Student: How does a small helical protein grip a surface crowded with lysines and arginines, with only a few greasy side chains among them?

Tutor: Acidic groups can pair with the charges, while nonpolar groups can cover the greasy spots and the long stems of the basic residues. Our target is the large ribosomal subunit protein uL24 from Bacteroidota, and the binder is a 77-residue minibinder. All the structures and outcomes here are computed predictions, and none is measured.

Student: The target sequence is: MKKLILKKGDTVKVISGESRGQEGKIISIDTKKNRVIVEGVNLISKSEKPSAKNTNGGITKKEGSIHISNLMFVEGGKTVRLGRRTDEKTGKTERYSKKTKEAVK

The starting binder is: SREELAEILDDLLDEIFEIWAQLVDKGAPEDDEIESLFEMVREIDDMEDSDDEEVLRELIELAEKVREALKRVLEKI

The two are predicted to dock like this:
Amino acid sequence: MKKLILKKGDTVKVISGESRGQEGKIISIDTKKNRVIVEGVNLISKSEKPSAKNTNGGITKKEGSIHISNLMFVEGGKTVRLGRRTDEKTGKTERYSKKTKEAVK
Amino acid sequence: SREELAEILDDLLDEIFEIWAQLVDKGAPEDDEIESLFEMVREIDDMEDSDDEEVLRELIELAEKVREALKRVLEKI
């Protein structure tokens, strides 16, 4: 399985699921579950009754996490696949666009 | 060679994801066929960095079939 390649601040598009077609920036990453929170995307409305956690009850909205397999990186308004490679000069791994073969920060 | 096979698979995946993006933009419904095709795309993409040439050949064959199936879906919408 591929390791998580997306980073906080990346612009991504949802390509599958109820939120597909939506775009936003990643604001949070759960590397253990390979899930991310995308700003303004996958808003979940919950009708909650009063409870210990929510004494007021009612409808709450928040961004639900999205598994990275449902997302693609967006560069210049187009979805692109990312790859990893080792920069020979620094020895560090960098991300690159598989379409342009150029590094992505 | 492994590197040649990996490049072929990479080109196929690029084409597949371009078709997928068009399906999303056109609002294609996610029925059972489309969802199954997407799961296959995920599996191929997850295994793309295999060092095993035999695996890469199998992935190429599967990717070609998925590409053609996605093209047919795109043509219908």

Each candidate makes swaps in the working design, the best binder so far, and is compared with it. What happens with Leu13Phe plus Phe17Leu?

Tutor: Both sit in the binder's first helix. Leu13 lies against the target's Arg81, and Phe17 covers its Ile15, Met72 and Arg81. The pair is predicted to destabilize the complex. No reliable pose emerges, so the new contacts are unknown. Ring and leucine may not be interchangeable here, but neither swap can be blamed alone.

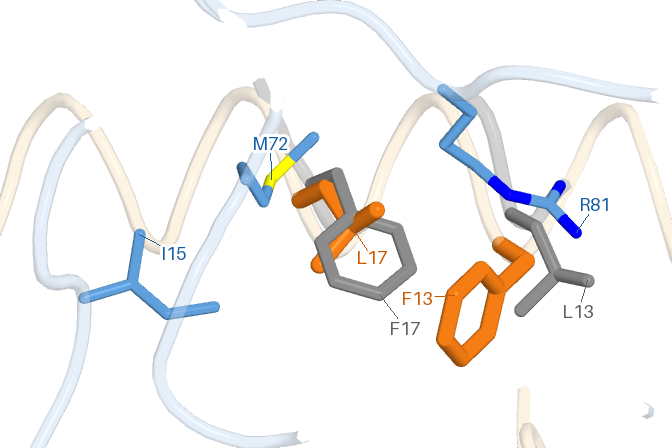
Leu13Phe and Phe17Leu near Ile15, Met72 and Arg81, with old side chains gray, new ones orange and target residues blue. Only one of the repeated predictions is pictured each time, with dashes for its possible hydrogen bonds; the discussion ignores those that don't recur across predictions.

Student: What about Asp14Thr, in the same helix?

Tutor: Asp14 forms a salt bridge with the target's Arg81. With threonine, predicted affinity is higher, and this becomes the working design. Thr14 hydrogen bonds to Arg81 and rests against the target's Lys99, while the binder's Ala21 now reaches target Thr79. Arg81 has other acidic partners, so a side chain offering both a hydroxyl and a methyl may be more useful than another charge.

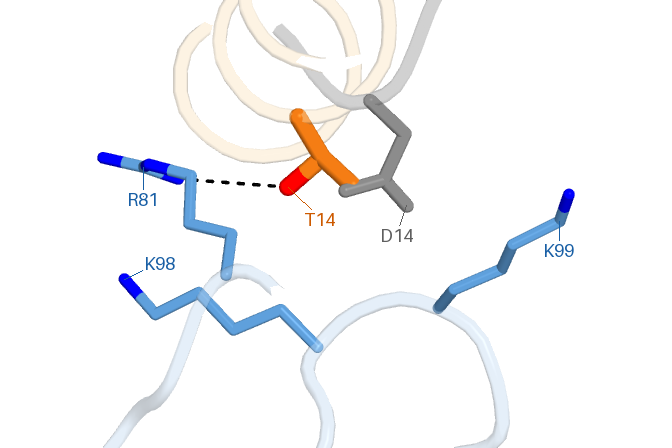
Asp14Thr with the target's Arg81, Lys98 and Lys99.

Student: And Phe17Trp together with Ala21Ser?

Tutor: Phe17 sits on the target's Ile15, Met72 and Arg81, and Ala21 on its Thr79. This candidate is a poorer predicted binder. Trp17 keeps the same partners and Ser21 hydrogen bonds to Thr79, but the binder's Glu30 loses contacts with target Ser16 and Arg20. The bigger ring may shift the fit, or a polar residue may suit position 21 badly.

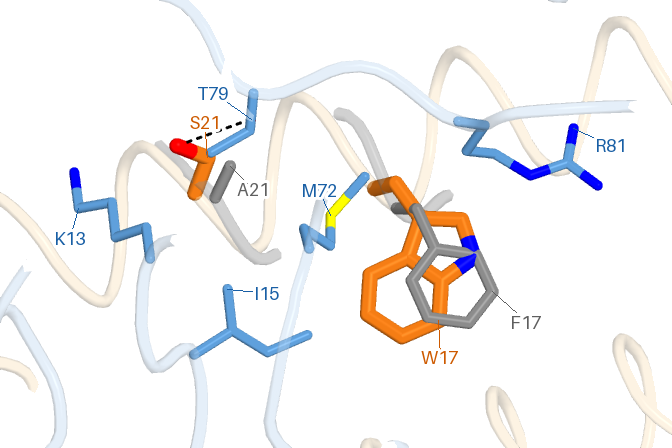
Phe17Trp and Ala21Ser beside the target's Lys13, Ile15, Met72, Thr79 and Arg81.

Student: How does Val24Met fare?

Tutor: Val24, late in the first helix, nestles against the target's Ile15 and Arg20. Predicted affinity is far lower, and the binder has no dependable placement. With no contacts to inspect, I can only suspect that methionine is too long for the space.

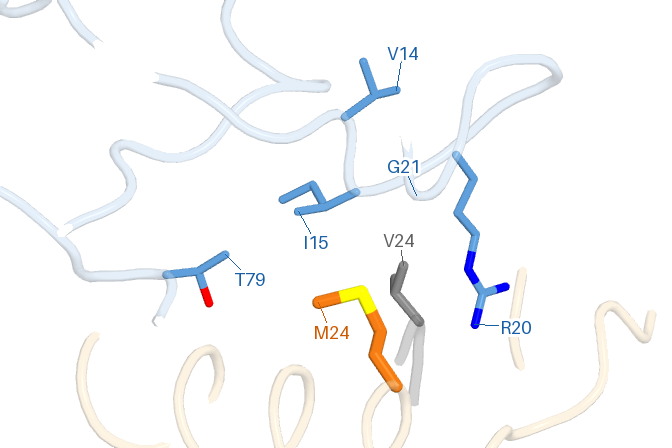
Val24Met among the target's Val14, Ile15, Arg20, Gly21 and Thr79.

Student: In the second helix, what does Arg42Ser do?

Tutor: Arg42 hydrogen bonds to the target's Ser16 and Asn70. The swap is predicted to destabilize the complex. Ser42 makes no lasting contact, and the binder's Glu30 loses its hydrogen bonds to target Ser16 and Gly17. Serine is probably too short to reach this polar patch.

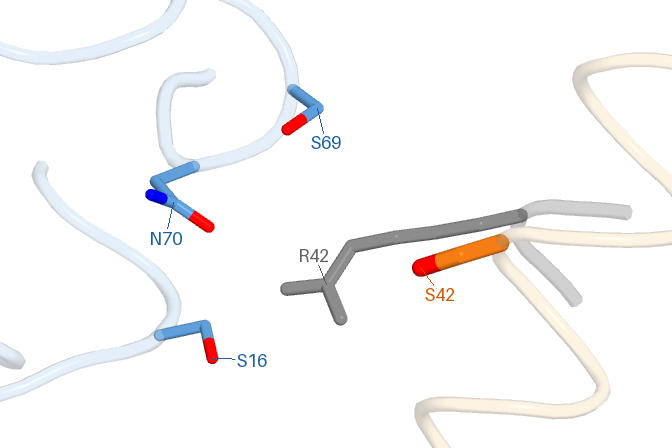
Arg42Ser with the target's Ser16, Ser69 and Asn70.

Student: Suppose we shorten an acid, with Glu30Asp?

Tutor: Glu30, in the loop after the first helix, hydrogen bonds to the target's Ser16 and Gly17 backbone, and both leans on and pairs with its Arg20. Predicted affinity is essentially unchanged, so Glu30 stays. Asp30 only grazes Arg20, which suggests that those contacts are worth less than they appear.

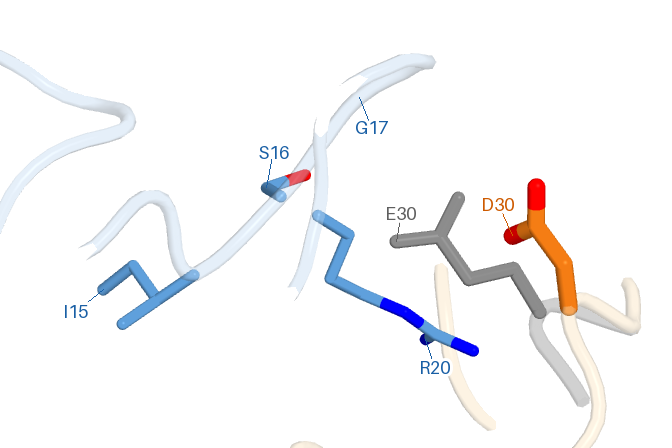
Glu30Asp near the target's Ile15, Ser16, Gly17 and Arg20.

Student: What comes of Ala21Val?

Tutor: Ala21 touches the target's Thr79 from the first helix. Valine is predicted to stabilize the complex and joins the working design. Its partner is still Thr79, so the likely gain is a snugger nonpolar fit from the added methyl groups.

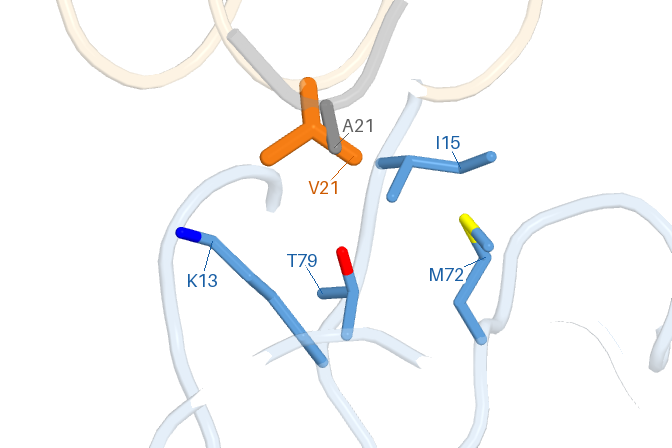
Ala21Val with the target's Lys13, Ile15, Met72 and Thr79.

Student: And Lys71Arg?

Tutor: Lys71, in the third helix, has no regular partner on the target. The candidate is about as good a predicted binder as before, and the swap isn't kept. Arginine finds no partner either, as one might expect when the same charge is kept away from the interface.

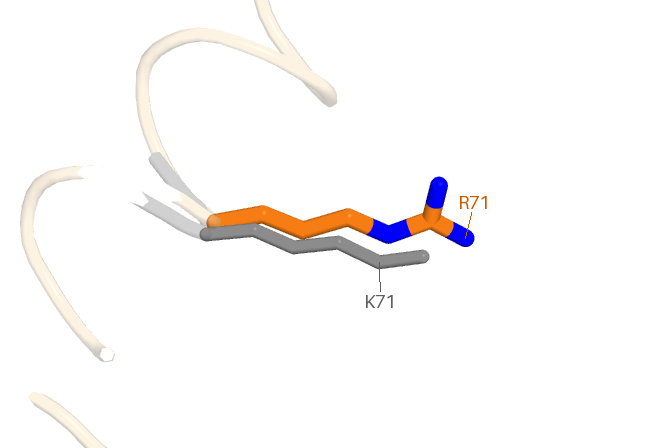
Lys71Arg, with no target residue near enough to draw.

Student: With Val21 in place, what does Val24Met do?

Tutor: Val24 still contacts the target's Ile15 and Arg20. Predicted affinity is lower. This time there is a pose: Met24 touches both and extends to target Lys13, while the binder's Glu30 loses contacts with Ser16, Gly17 and Arg20. The longer side chain may nudge the neighboring loop away.

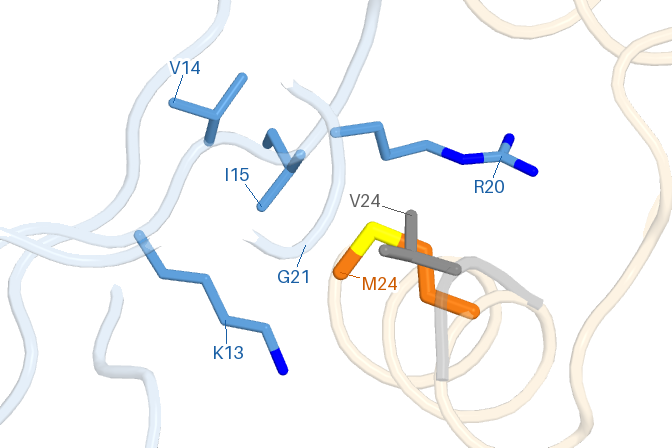
Val24Met beside the target's Lys13, Val14, Ile15, Arg20 and Gly21.

Student: What about Ala28Val with Arg42Lys?

Tutor: Ala28, in the loop, hydrogen bonds through its backbone to the target's Arg20, and Arg42 bonds to its Ser16 and Asn70. The result is a better predicted binder, so both swaps carry forward. Val28 lies against Arg20, while Lys42 touches target Ser69 and keeps the Asn70 bond. Elsewhere in the binder, Glu35 pairs with Arg20 and Phe38 settles onto target Ile15 and Ser16, though Glu30 loses contacts. Extra packing may explain the gain, but the credit can't be divided.

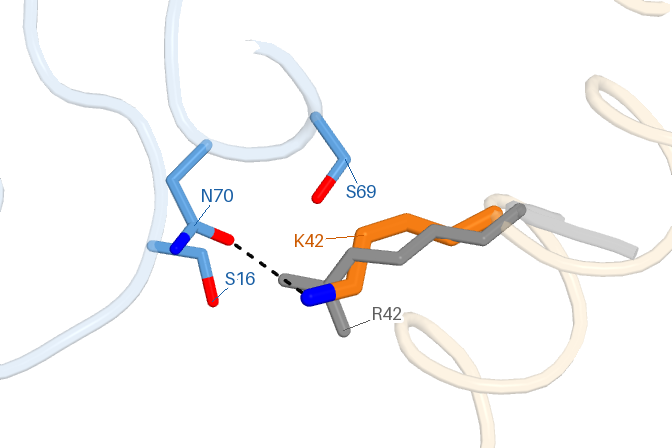
Arg42Lys with the target's Ser16, Ser69 and Asn70.

Student: What if we add a hydroxyl, with Phe38Tyr?

Tutor: Phe38, in the second helix, rests on the target's Ile15 and Ser16. Tyrosine is predicted to destabilize the complex. It retains both contacts and adds a hydrogen bond to the backbone of target Ser69, so the contacts don't explain the loss. A new hydrogen bond need not repay the cost of stripping away water.

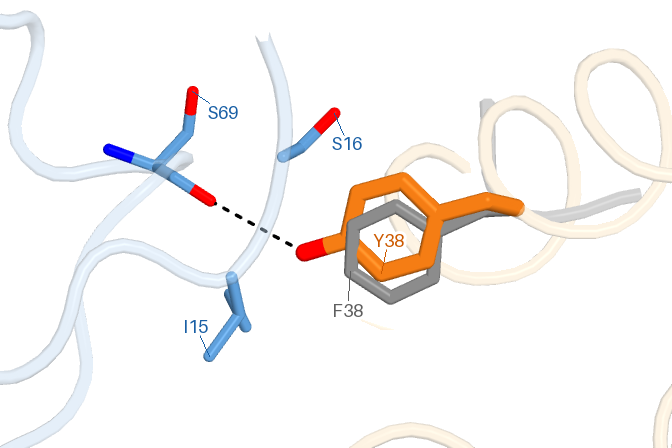
Phe38Tyr near the target's Ile15, Ser16 and Ser69.

Student: How about Leu13Val combined with Val24Met?

Tutor: Leu13 touches the target's Arg81, and Val24 its Ile15 and Arg20. Predicted affinity is much lower. Both new residues keep those partners, but the binder's Trp20 stops packing against Ile15. Methionine has already been unfavorable alone, and valine, shorter than leucine and less suited to helices, may add to the cost.

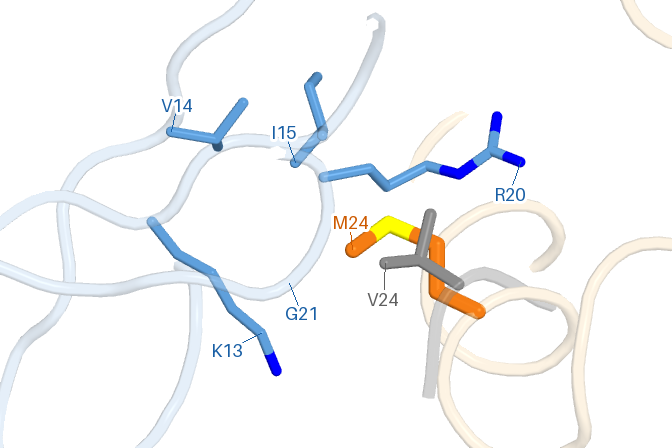
Val24Met amid the target's Lys13, Val14, Ile15, Arg20 and Gly21.

Student: And Val24Met with Phe38Leu?

Tutor: Val24 and Phe38 share the target's Ile15, with the first also touching Arg20 and the second Ser16. This is a poorer predicted binder. Those contacts persist, but the binder's Asp25 loses its salt bridge to target Lys13, and its Asp45 no longer packs against target Lys2. Methionine could account for the decline, so leucine's own effect is unclear.

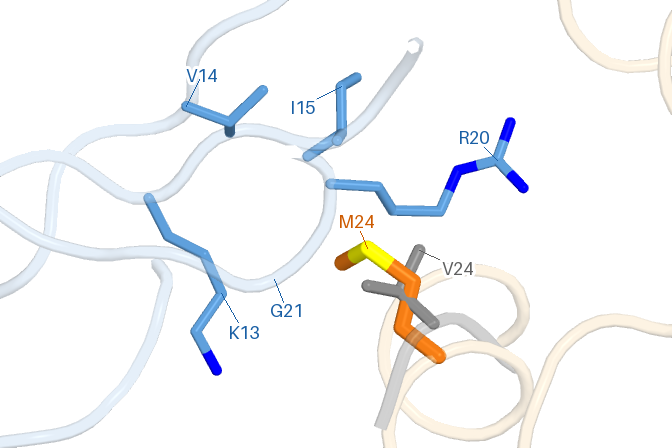
Val24Met and the target's Lys13, Val14, Ile15, Arg20 and Gly21.

Student: What does Lys42Gln do?

Tutor: Lys42 lies along the target's Ser69 and hydrogen bonds to its Asn70. With glutamine, predicted affinity is lower. Gln42 bonds to the Ser69 backbone but misses Asn70. Taken with the serine result, this suggests that the position needs the reach, and perhaps the charge, of lysine or arginine.

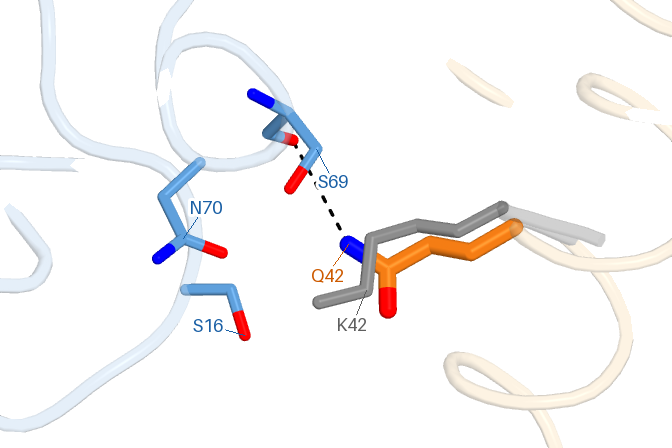
Lys42Gln with the target's Ser16, Ser69 and Asn70.

Student: What happens with Asp10Pro plus Phe38Gln?

Tutor: Asp10, in the first helix, forms salt bridges with the target's Arg81 and Lys98, and Phe38 covers its Ile15 and Ser16. Together the swaps are predicted to stabilize the complex, and both enter the working design. Pro10 accepts a hydrogen bond from Arg81 through its backbone, while Gln38 merely brushes Ile15 and Ser16. In the binder's loop, Glu30 regains contact with target Ser16 and Gly17, and Val28 trades packing on Arg20 for a backbone hydrogen bond. The binder may seat itself differently, but losing salt bridges and gaining a helix-disrupting proline give no obvious reason for improvement, and neither swap is isolated.

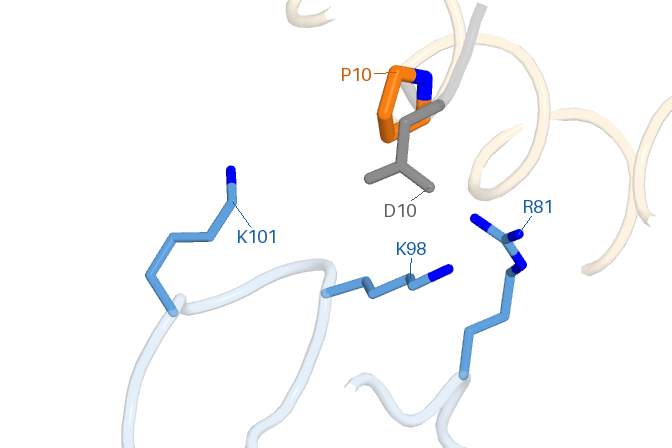
Asp10Pro near the target's Arg81, Lys98 and Lys101.

Student: And Trp20Tyr with Ile44Leu?

Tutor: Trp20, in the first helix, packs against the target's Ile15 and hydrogen bonds to its backbone. Ile44, in the second, makes no consistent target contact. The candidate is a poorer predicted binder. Tyr20 preserves both interactions and Leu44 stays off the target, while the binder's Glu30 slips from target Ser16. The smaller ring may cover Ile15 less well, though Leu44 could also alter the binder's own packing.

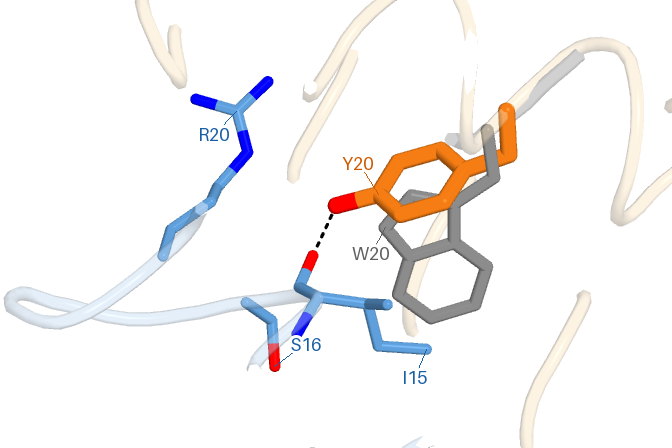
Trp20Tyr with the target's Ile15, Ser16 and Arg20.

Student: How does Val24Ile compare?

Tutor: Val24 sits against the target's Ile15 and Arg20. Isoleucine is predicted to destabilize the complex. It has the same partners, but the binder's Glu30 loses contact with target Ser16 and Gly17. As with methionine, crowding seems likely, here from just one extra carbon.

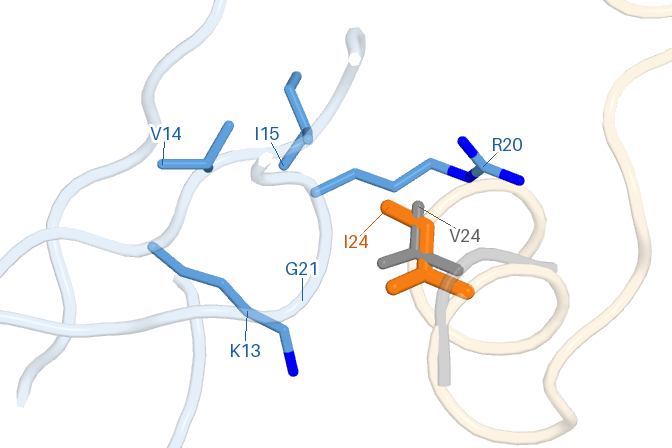
Val24Ile among the target's Lys13, Val14, Ile15, Arg20 and Gly21.

Student: What about Phe17Asp with Val28Ala?

Tutor: Phe17 spans the target's Ile15, Met72 and Arg81, and Val28's backbone bonds to its Arg20. Predicted affinity falls sharply. Ala28 keeps that bond. Asp17 touches Met72 and forms a salt bridge with Arg81, but leaves Ile15. The binder also loses hydrogen bonds from Pro10 and Thr14 to Arg81, and from Trp20 to Ile15. Putting a charge on the greasy patch is the likelier culprit, though the swaps come together.

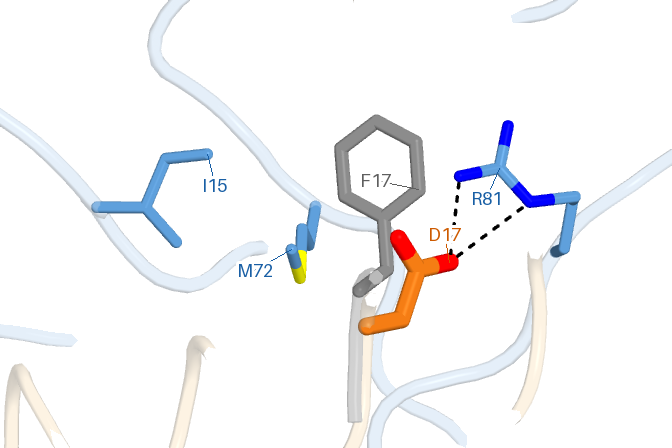
Phe17Asp with the target's Ile15, Met72 and Arg81.

Student: Which design comes out best overall?

Tutor: The one carrying Asp10Pro, Asp14Thr, Ala21Val, Ala28Val, Phe38Gln and Arg42Lys. It is a far better predicted binder than the start, with a confidently modelled interface.

Its sequence is: SREELAEILPDLLTEIFEIWVQLVDKGVPEDDEIESLQEMVKEIDDMEDSDDEEVLRELIELAEKVREALKRVLEKI

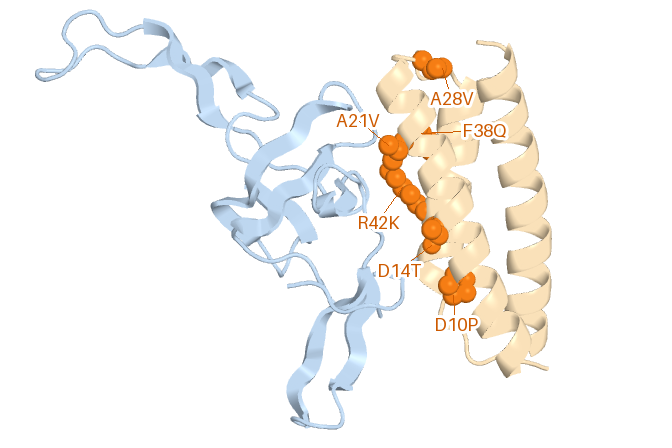
The final complex, with the target pale blue, the binder pale orange and side chains that differ from the start as orange spheres.

Student: So what does this target want from a binder?

Tutor: The predictions favor a closely fitted nonpolar face on the first helix. Phe17 and Trp20 cover the target's Ile15, with Phe17 also reaching Met72, and Leu13 lies along target Arg81. Every candidate changing these does worse, though always with a second swap. Valine suits position 21, against target Thr79, and position 24, against Ile15 and Arg20.

Around that face, they favor threonine over aspartate at 14, and a long basic residue at 42 to reach target Asn70. The binder's Glu18, Asp25, Glu30, Asp45 and Glu48 pair with the target's lysines and arginines, although only Glu30 is varied, and it tolerates shortening. Pro10, Val28 and Gln38 have support only as members of pairs.

The predictions argue against anything bulkier than valine at 24, tyrosine at 38, serine or glutamine at 42, and probably a charge at 17. Even on this basic surface, an added salt bridge or hydrogen bond appears to count for less than preserving the fit around the target's Ile15.